Reworking a minibinder for a Fur family regulator

The surface this binder covers is a patchwork of helix, strand and loop on a Fur family transcriptional regulator from Oxalobacter. Methionine, tyrosine and isoleucine sit among charged residues on the helical part, the strands add glutamine and phenylalanine, and a loop carries a run of mostly small side chains. The binder, 66 residues long, meets this surface with its first and third helices.

The target sequence: MNRSSQYQTRHRKTLFSYLESLSGKHVTASDIHHHFQQLGISIGMSTIYRHLERMIDEGLVNQYLLDKTDAACFEYVGSHQEDEKTSCFHFKCESCGKLIHLHCDELGLIQDHLLKKHGLDINSLRTVLYGSCTQCMNSSHR

The starting binder: PSEEERRARDYGFSQLFLRYREIRRRSRAGEDLEALLREFRAFAAQYPDPAVKQMAEDFLEMLRND

Co-folded model of the target and the binder:
């Protein structure tokens, strides 16, 4: 691997700490970039993706692609014990089109129930819940 | 930028990353690097957003130095 960033150890540590603090929550690379900006750290998108790639190859991060029109999402899974996974489901608002990442233990319980009691393994990568987000519901009365 | 512009930009970033990994794997497996770089550049041309274009140039440089 080349060394295009001479300070990649600091960038990697910052990225790792951010993702670890969000354990079980999906974020986009733009969310990660925003976090670096909030800390006053200049970093390019290619550098963020290079660090994500290394973490994916090491098994610390999962990448999810749910629709050909949606950006990839990333989730830290590296320090997970086998029983602390949060389910990765998505909600898409039919009014504004926003794709919302659901980190919800209750959905994980439903997924486990379907597998254990009905022999059905939900493909969470293809599961999207549709409806209206509260922002759109509150705005519709204008 | 609008919400639609942000989604398109983020989509472009994701697509470039996936193609970059594929091309790097093929380069490491012995495929001709110059042909792979042309393939990547042609793929990246469909994304006009300046930030995505910059990412594409960065990935091209990373491929050359791999």
């Amino acid at each position: 691997m080349n060394r295009s960033s001479q300070y990649q150890t600091r960038h990697r540590k910052t990225l790792f700490s951010y993702l670890e603090s969000l354990s079980g929550k999906h974020v986009t690379a733009s969310d990660i970039h925003h976090h670096f900006q909030q800390l006053g750290i200049s970093i390019g998108m290619s550098t963020i993706y290079r660090h994500l790639e290394r973490m994916i190859d090491e098994g610390l991060v999962n990448q999810y692609l749910l629709d050909k029109t949606d950006a990839a999402c990333f989730e830290y899974v590296g320090s997970h014990q086998e029983d602390e996974k949060t389910s990765c489901f998505h909600f898409k608002c039919e009014s504004c089109g926003k794709l919302i990442h659901l980190h919800c233990d209750e959905l994980g319980l439903i997924q486990d129930h379907l597998l254990k009691k009905h022999g059905l393994d939900i493909n969470s990568l293809r599961t999207v819940l549709y409806g209206s987000c509260t922002q759109c519901m509150n705005s519709s009365h204008r | 930028p609008s919400e639609e512009e942000r989604r398109a930009r983020d989509y472009g970033f994701s697509q470039l990353f996936l193609r970059y990994r594929e091309i790097r794997r093929r380069s490491r497996a012995g495929e001709d690097l110059e042909a792979l770089l042309r393939e990547f550049r042609a793929f990246a041309a469909q994304y006009p957003d300046p930030a995505v274009k910059q990412m594409a140039e960065d990935f091209l440089e990373m491929l050359r130095n791999d």

All structures and outcomes here are computed, from predicted complexes and a score for their interfaces, and none has been confirmed by experiment. Each step makes one or two replacements in the parent sequence, meaning the best design so far, and only a variant that ranks higher is carried forward.

The first step, E3A, leaves the ranking about where it was. Near the start of the binder's first helix, neither glutamate nor alanine keeps a contact with the target, so the lost charge appears to matter little.

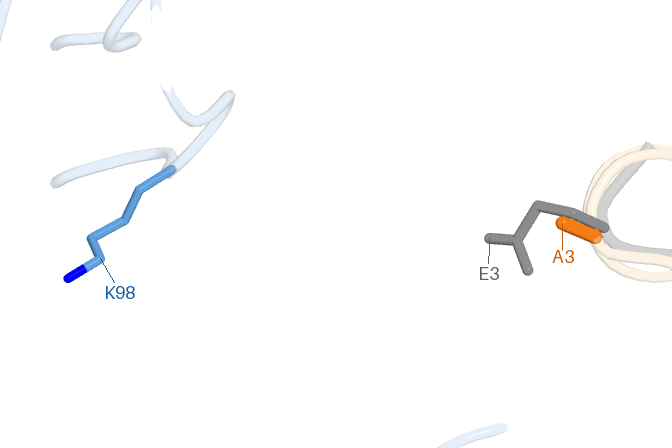
E3A beside target K98, with the old side chain in gray, the new one in orange and the target in blue. Each close-up shows one of several predicted models, with close polar atoms joined by dashes; the text follows the consensus of the predictions, so the two can differ.

D10H/F17K, also in the first helix, ranks far lower. In the parent sequence, D10 hydrogen bonds to target S30, while F17 rests against target Y49, E53, I56 and Q63. The variant cannot be placed reliably on the target. Putting a charge where an aromatic ring sat is a plausible cause, but this step cannot separate the two replacements.

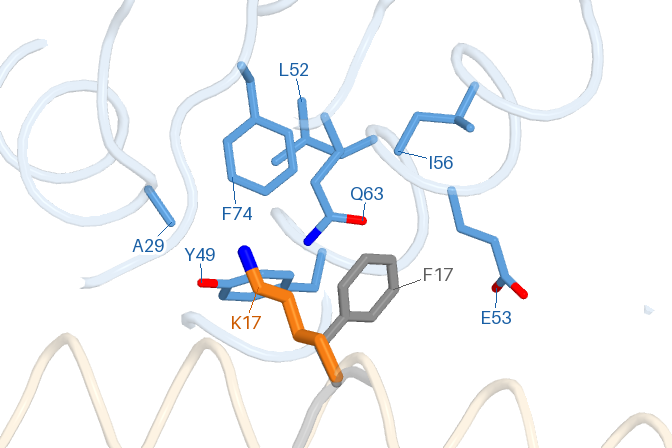
F17K laid onto the earlier design's pose, among target Y49, E53, I56, Q63 and F74.

Y20F is about equal by the score. Binder Y20 only grazes target E53, and phenylalanine, the same ring without the hydroxyl, does likewise.

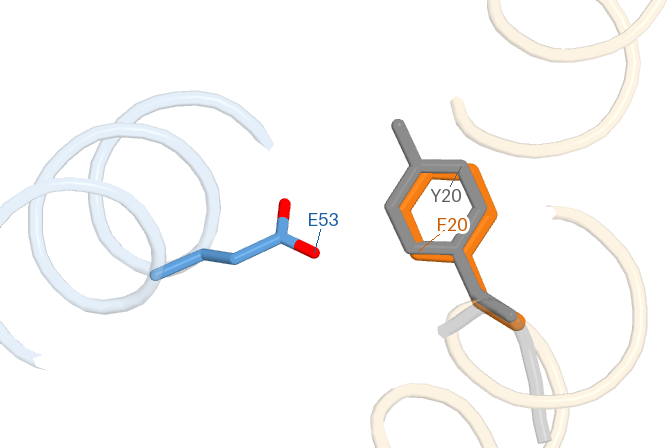
Y20F next to target E53.

R24E reverses a charge and ranks about the same. The binder's salt bridge to target E53 gives way to two negative groups close together. That would usually be unfavorable, so this pairing may be exposed enough for water to soften it.

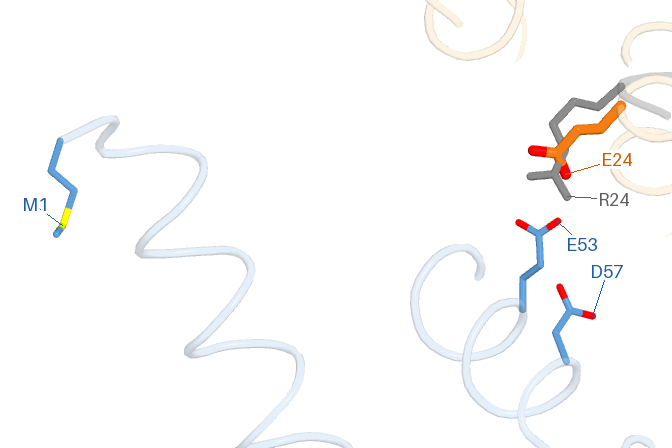
R24E with target E53, D57 and M1.

With R7L, the ranking holds level. Neither side chain at this first-helix position has a lasting hold on the target. Binder D10 gains packing against target S30 and a hydrogen bond to its backbone, with no evident benefit.

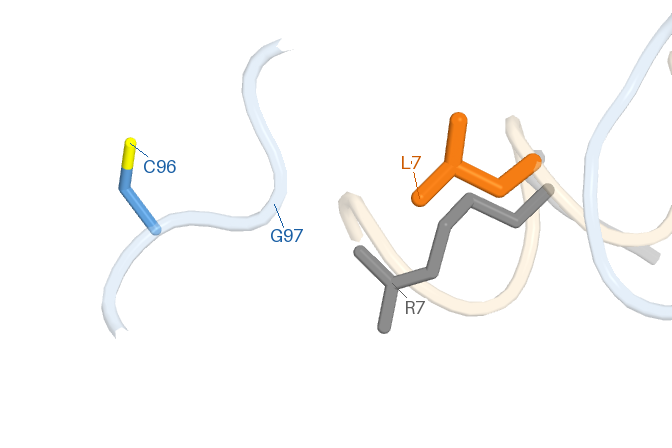
R7L with target C96 and G97.

R28F is expected neither to help nor to hurt. Farther along the first helix, arginine and phenylalanine both lack a steady partner. Binder F17 picks up a contact with target F74, but the parent sequence stays as it is.

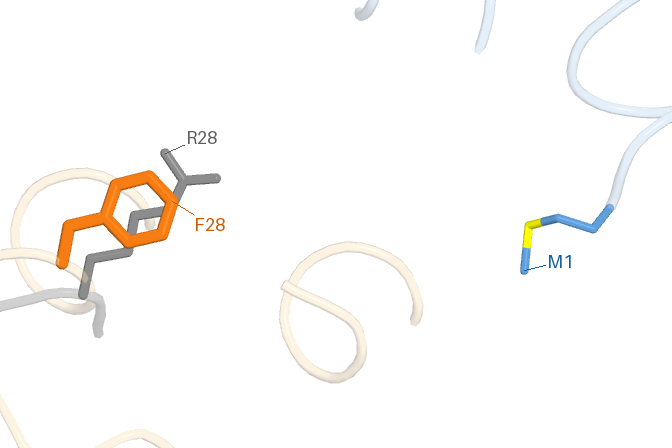
R28F with target M1.

R6N makes no real difference to the score. The binder's arginine only brushes target S30, so little is given up when the shorter asparagine loses touch.

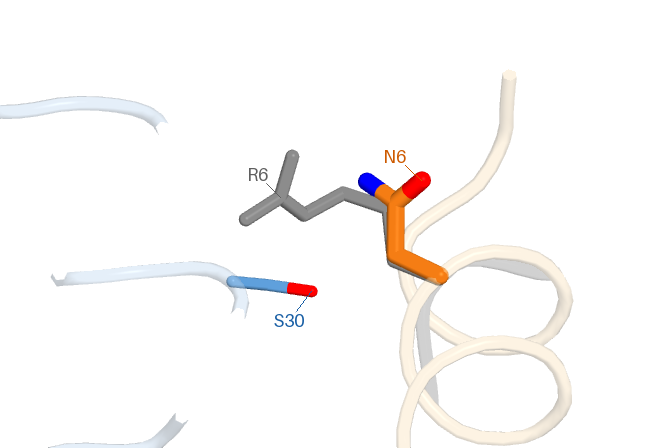
R6N near target S30.

F17L is expected to hurt badly. The parent's ring lies against target Y49, E53, I56 and Q63, and with leucine the prediction finds no dependable arrangement of the complex. Since leucine is also hydrophobic, the site seems to need the size or flat face of a ring as well.

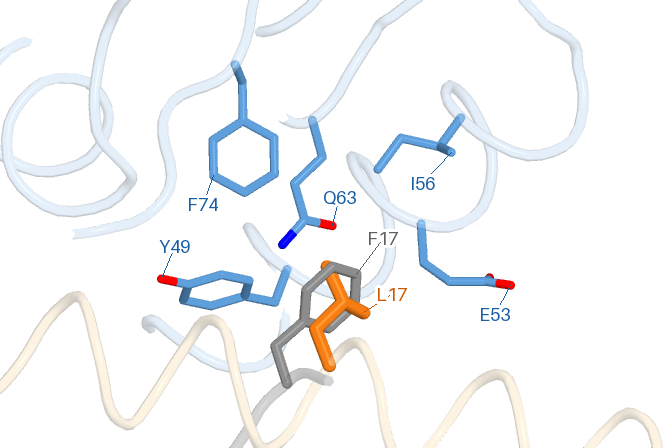
F17L among target Y49, E53, I56, Q63 and F74.

D10E ranks higher. Glutamate keeps the charge and the hydrogen bond to target S30, and it also packs against target S30 and A71, probably thanks to its extra carbon of reach. Along the same helix, binder F17 adds target F74, and binder Y20 now touches and hydrogen bonds to target E53. E10 becomes part of the parent sequence.

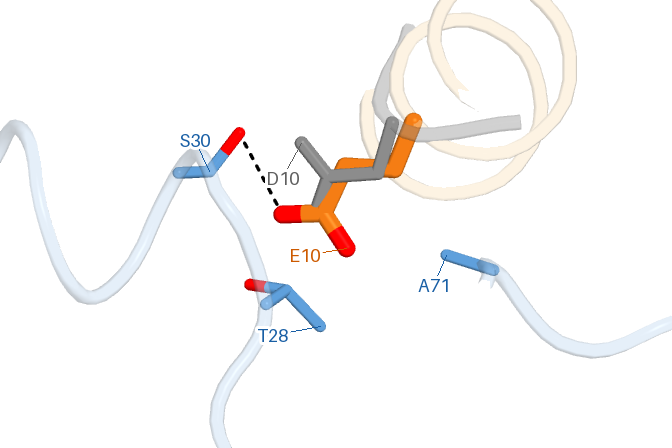
D10E with target T28, S30 and A71.

Against this new parent, F17M is far inferior by the score. F17 nestles among target Y49, E53, I56, Q63 and F74, whereas the methionine variant has no trustworthy placement. A flexible chain is apparently a poor substitute for a rigid ring.

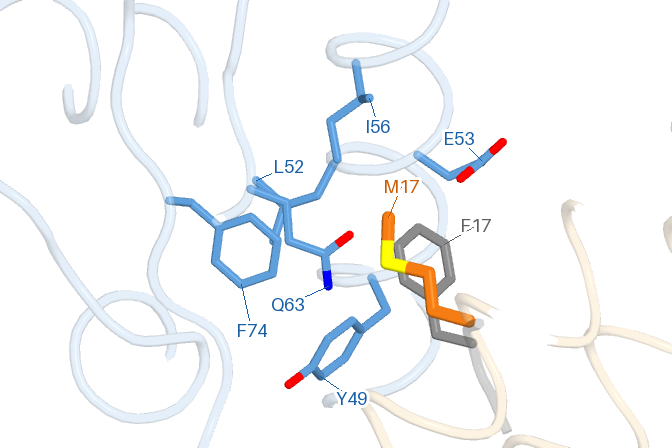
F17M among target Y49, L52, E53, I56, Q63 and F74.

F17K, this time alone, ranks far lower, and the binder's position becomes uncertain. Lysine could in principle pair with target E53, but it lacks the broad nonpolar face that the ring offers to target Y49, I56 and F74. This replacement alone could account for the earlier result with D10H/F17K.

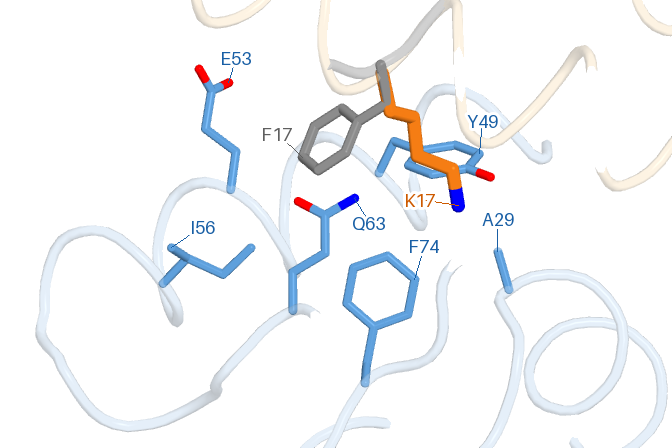
F17K overlaid on the earlier design's pose, with target Y49, E53, I56, Q63 and F74.

F17V is expected to hurt greatly, with no convincing complex predicted. Short, branched valine probably cannot span the target residues that phenylalanine touches, and it is also less at home in a helix.

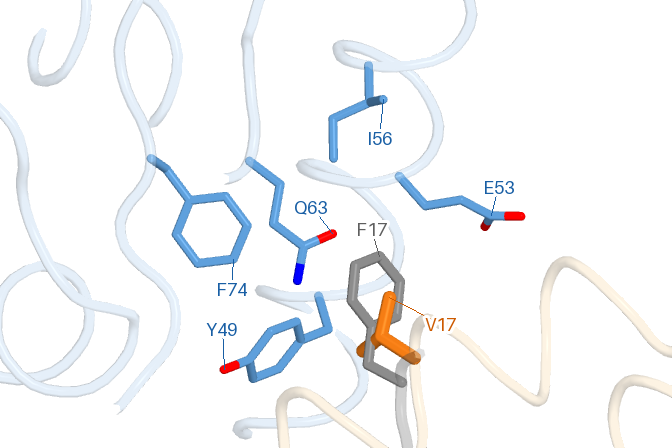
F17V facing target Y49, E53, I56, Q63 and F74.

M55L, in the binder's third helix, is far superior by the score. Leucine touches the same target residues as methionine, namely M45, S46 and Y49, so the local contacts do not explain the size of the gain. Its more compact, less flexible side chain may seat the helix better. Elsewhere, binder E10 gains a hydrogen bond to the backbone of target A29, and binder R21 packs against target E53. L55 joins E10 in the parent sequence.

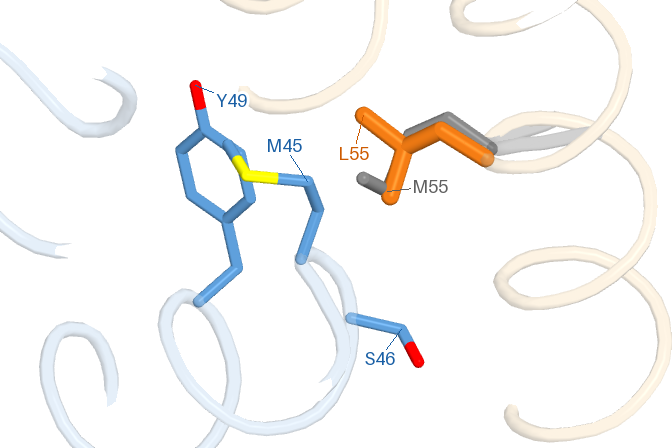
M55L against target M45, S46 and Y49.

E10G/F17L ranks far lower and leaves the docking unresolved. Glycine removes a side chain that meets target T28, S30 and A71 and hydrogen bonds to A29 and S30, while leucine removes the ring at binder position 17. F17L was already very damaging alone, so the cost of glycine is unknown.

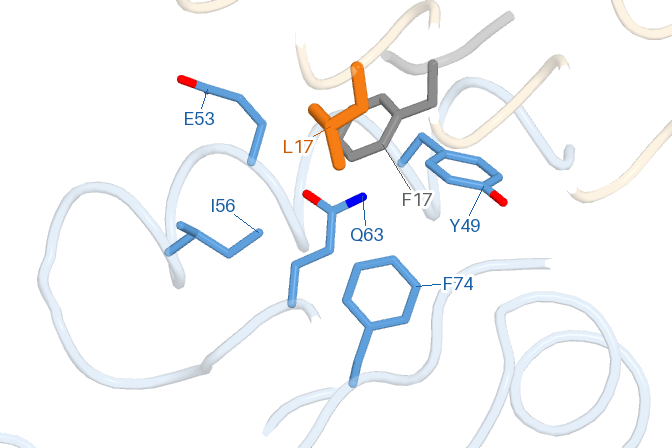
F17L, from E10G/F17L, with target Y49, E53, I56, Q63 and F74.

Y11F/L18I comes out about even with the parent sequence. Binder Y11 leans on target loop residues K68 and T69 and hydrogen bonds to the K68 backbone, whereas phenylalanine loses that bond and only skims the loop. Isoleucine at 18 keeps leucine's contact with target L65. The hydrogen bond looks dispensable, at least in this pair, and neither replacement is kept.

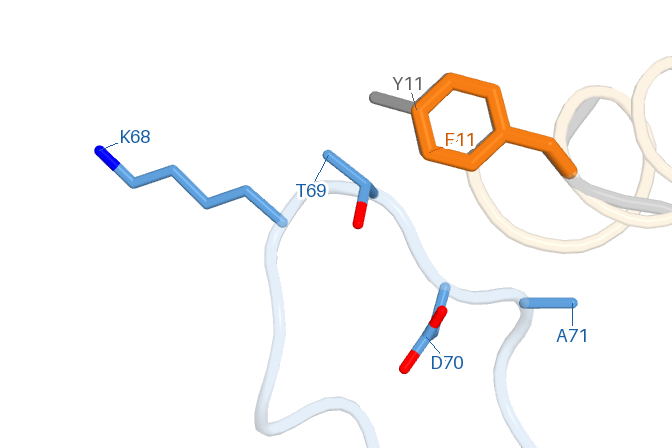
Y11F beside target K68, T69, D70 and A71.

S14K/R21A is far inferior by the score. Binder S14 sits against target A71 and A72 and hydrogen bonds to the A72 backbone. Lysine still touches both but bonds to the backbone of target T69 instead. Alanine at 21 gives up salt bridges to target E53 and D57. Binder E10 also loses target T28 and its backbone bonds to A29 and S30, although binder F59 gains target S46. Crowding at the loop, lost charge pairing or both could be responsible.

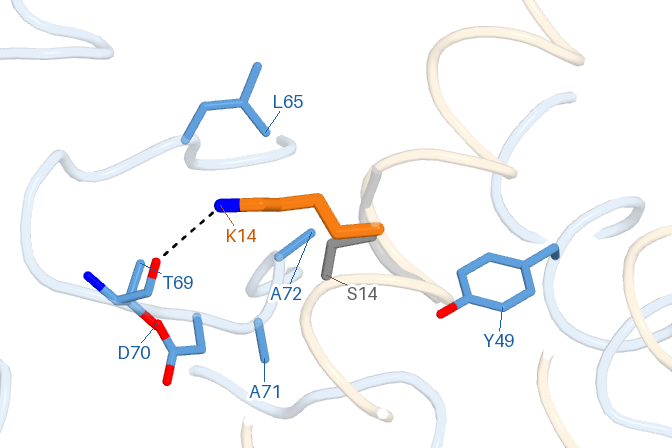
S14K with target Y49, L65, T69, D70, A71 and A72.

F13Q/F17W is expected to help, and both replacements are kept. Glutamine at 13 retains the contact with target M45 but lets go of Y49. Tryptophan at 17 still packs against target Y49, E53, I56 and F74, and it hydrogen bonds to target Q63, which suits a ring that carries an NH group. Binder E10 trades its backbone bonds to target A29 and S30 for a bond to T28 and comes near the like charge of target D31, while binder Y11 loses its bond to target K68. The larger ring is an appealing explanation, but the credit belongs to the pair.

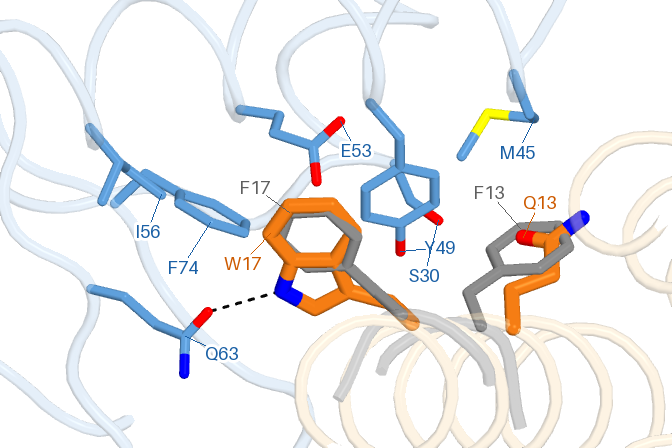
F17W and F13Q with target M45, Y49, E53, I56, Q63 and F74.

The best design overall carries D10E/F13Q/F17W/M55L. It ranks far higher than the start, and its interface is predicted with confidence.

Its sequence: PSEEERRAREYGQSQLWLRYREIRRRSRAGEDLEALLREFRAFAAQYPDPAVKQLAEDFLEMLRND

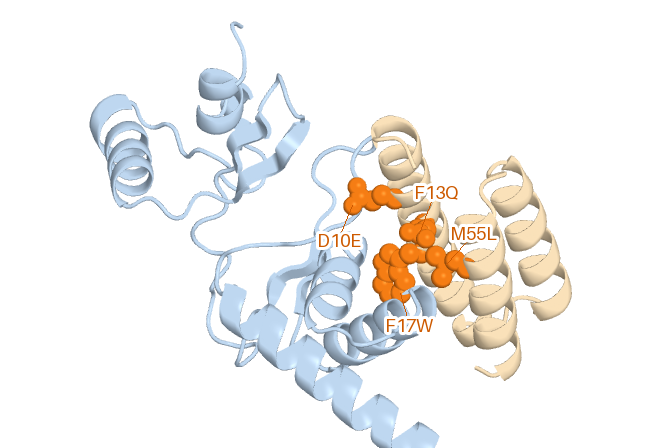
The whole final complex, with the target in pale blue, the binder in pale orange and the side chains that differ from the start as orange spheres.

Above all, the predictions favor a large aromatic side chain at binder position 17, facing target Y49, I56, Q63 and F74. Phenylalanine serves, and tryptophan together with glutamine at 13 ranks higher. They prefer glutamate to aspartate at 10, reaching target T28, S30 and A71, and strongly prefer leucine to methionine at 55, over target M45, S46 and Y49. They also favor keeping the small serine at 14 against the target loop and arginine at 21 opposite target E53 and D57, though these two were only changed together.

Binder positions 3, 6, 7, 11, 18, 20, 24 and 28 tolerate the replacements tried, although Y20 was tested before it formed its hydrogen bond to target E53. The changes to avoid, by these predictions, are lysine at 14 combined with alanine at 21, and trading the ring at 17 for leucine, methionine, valine or lysine.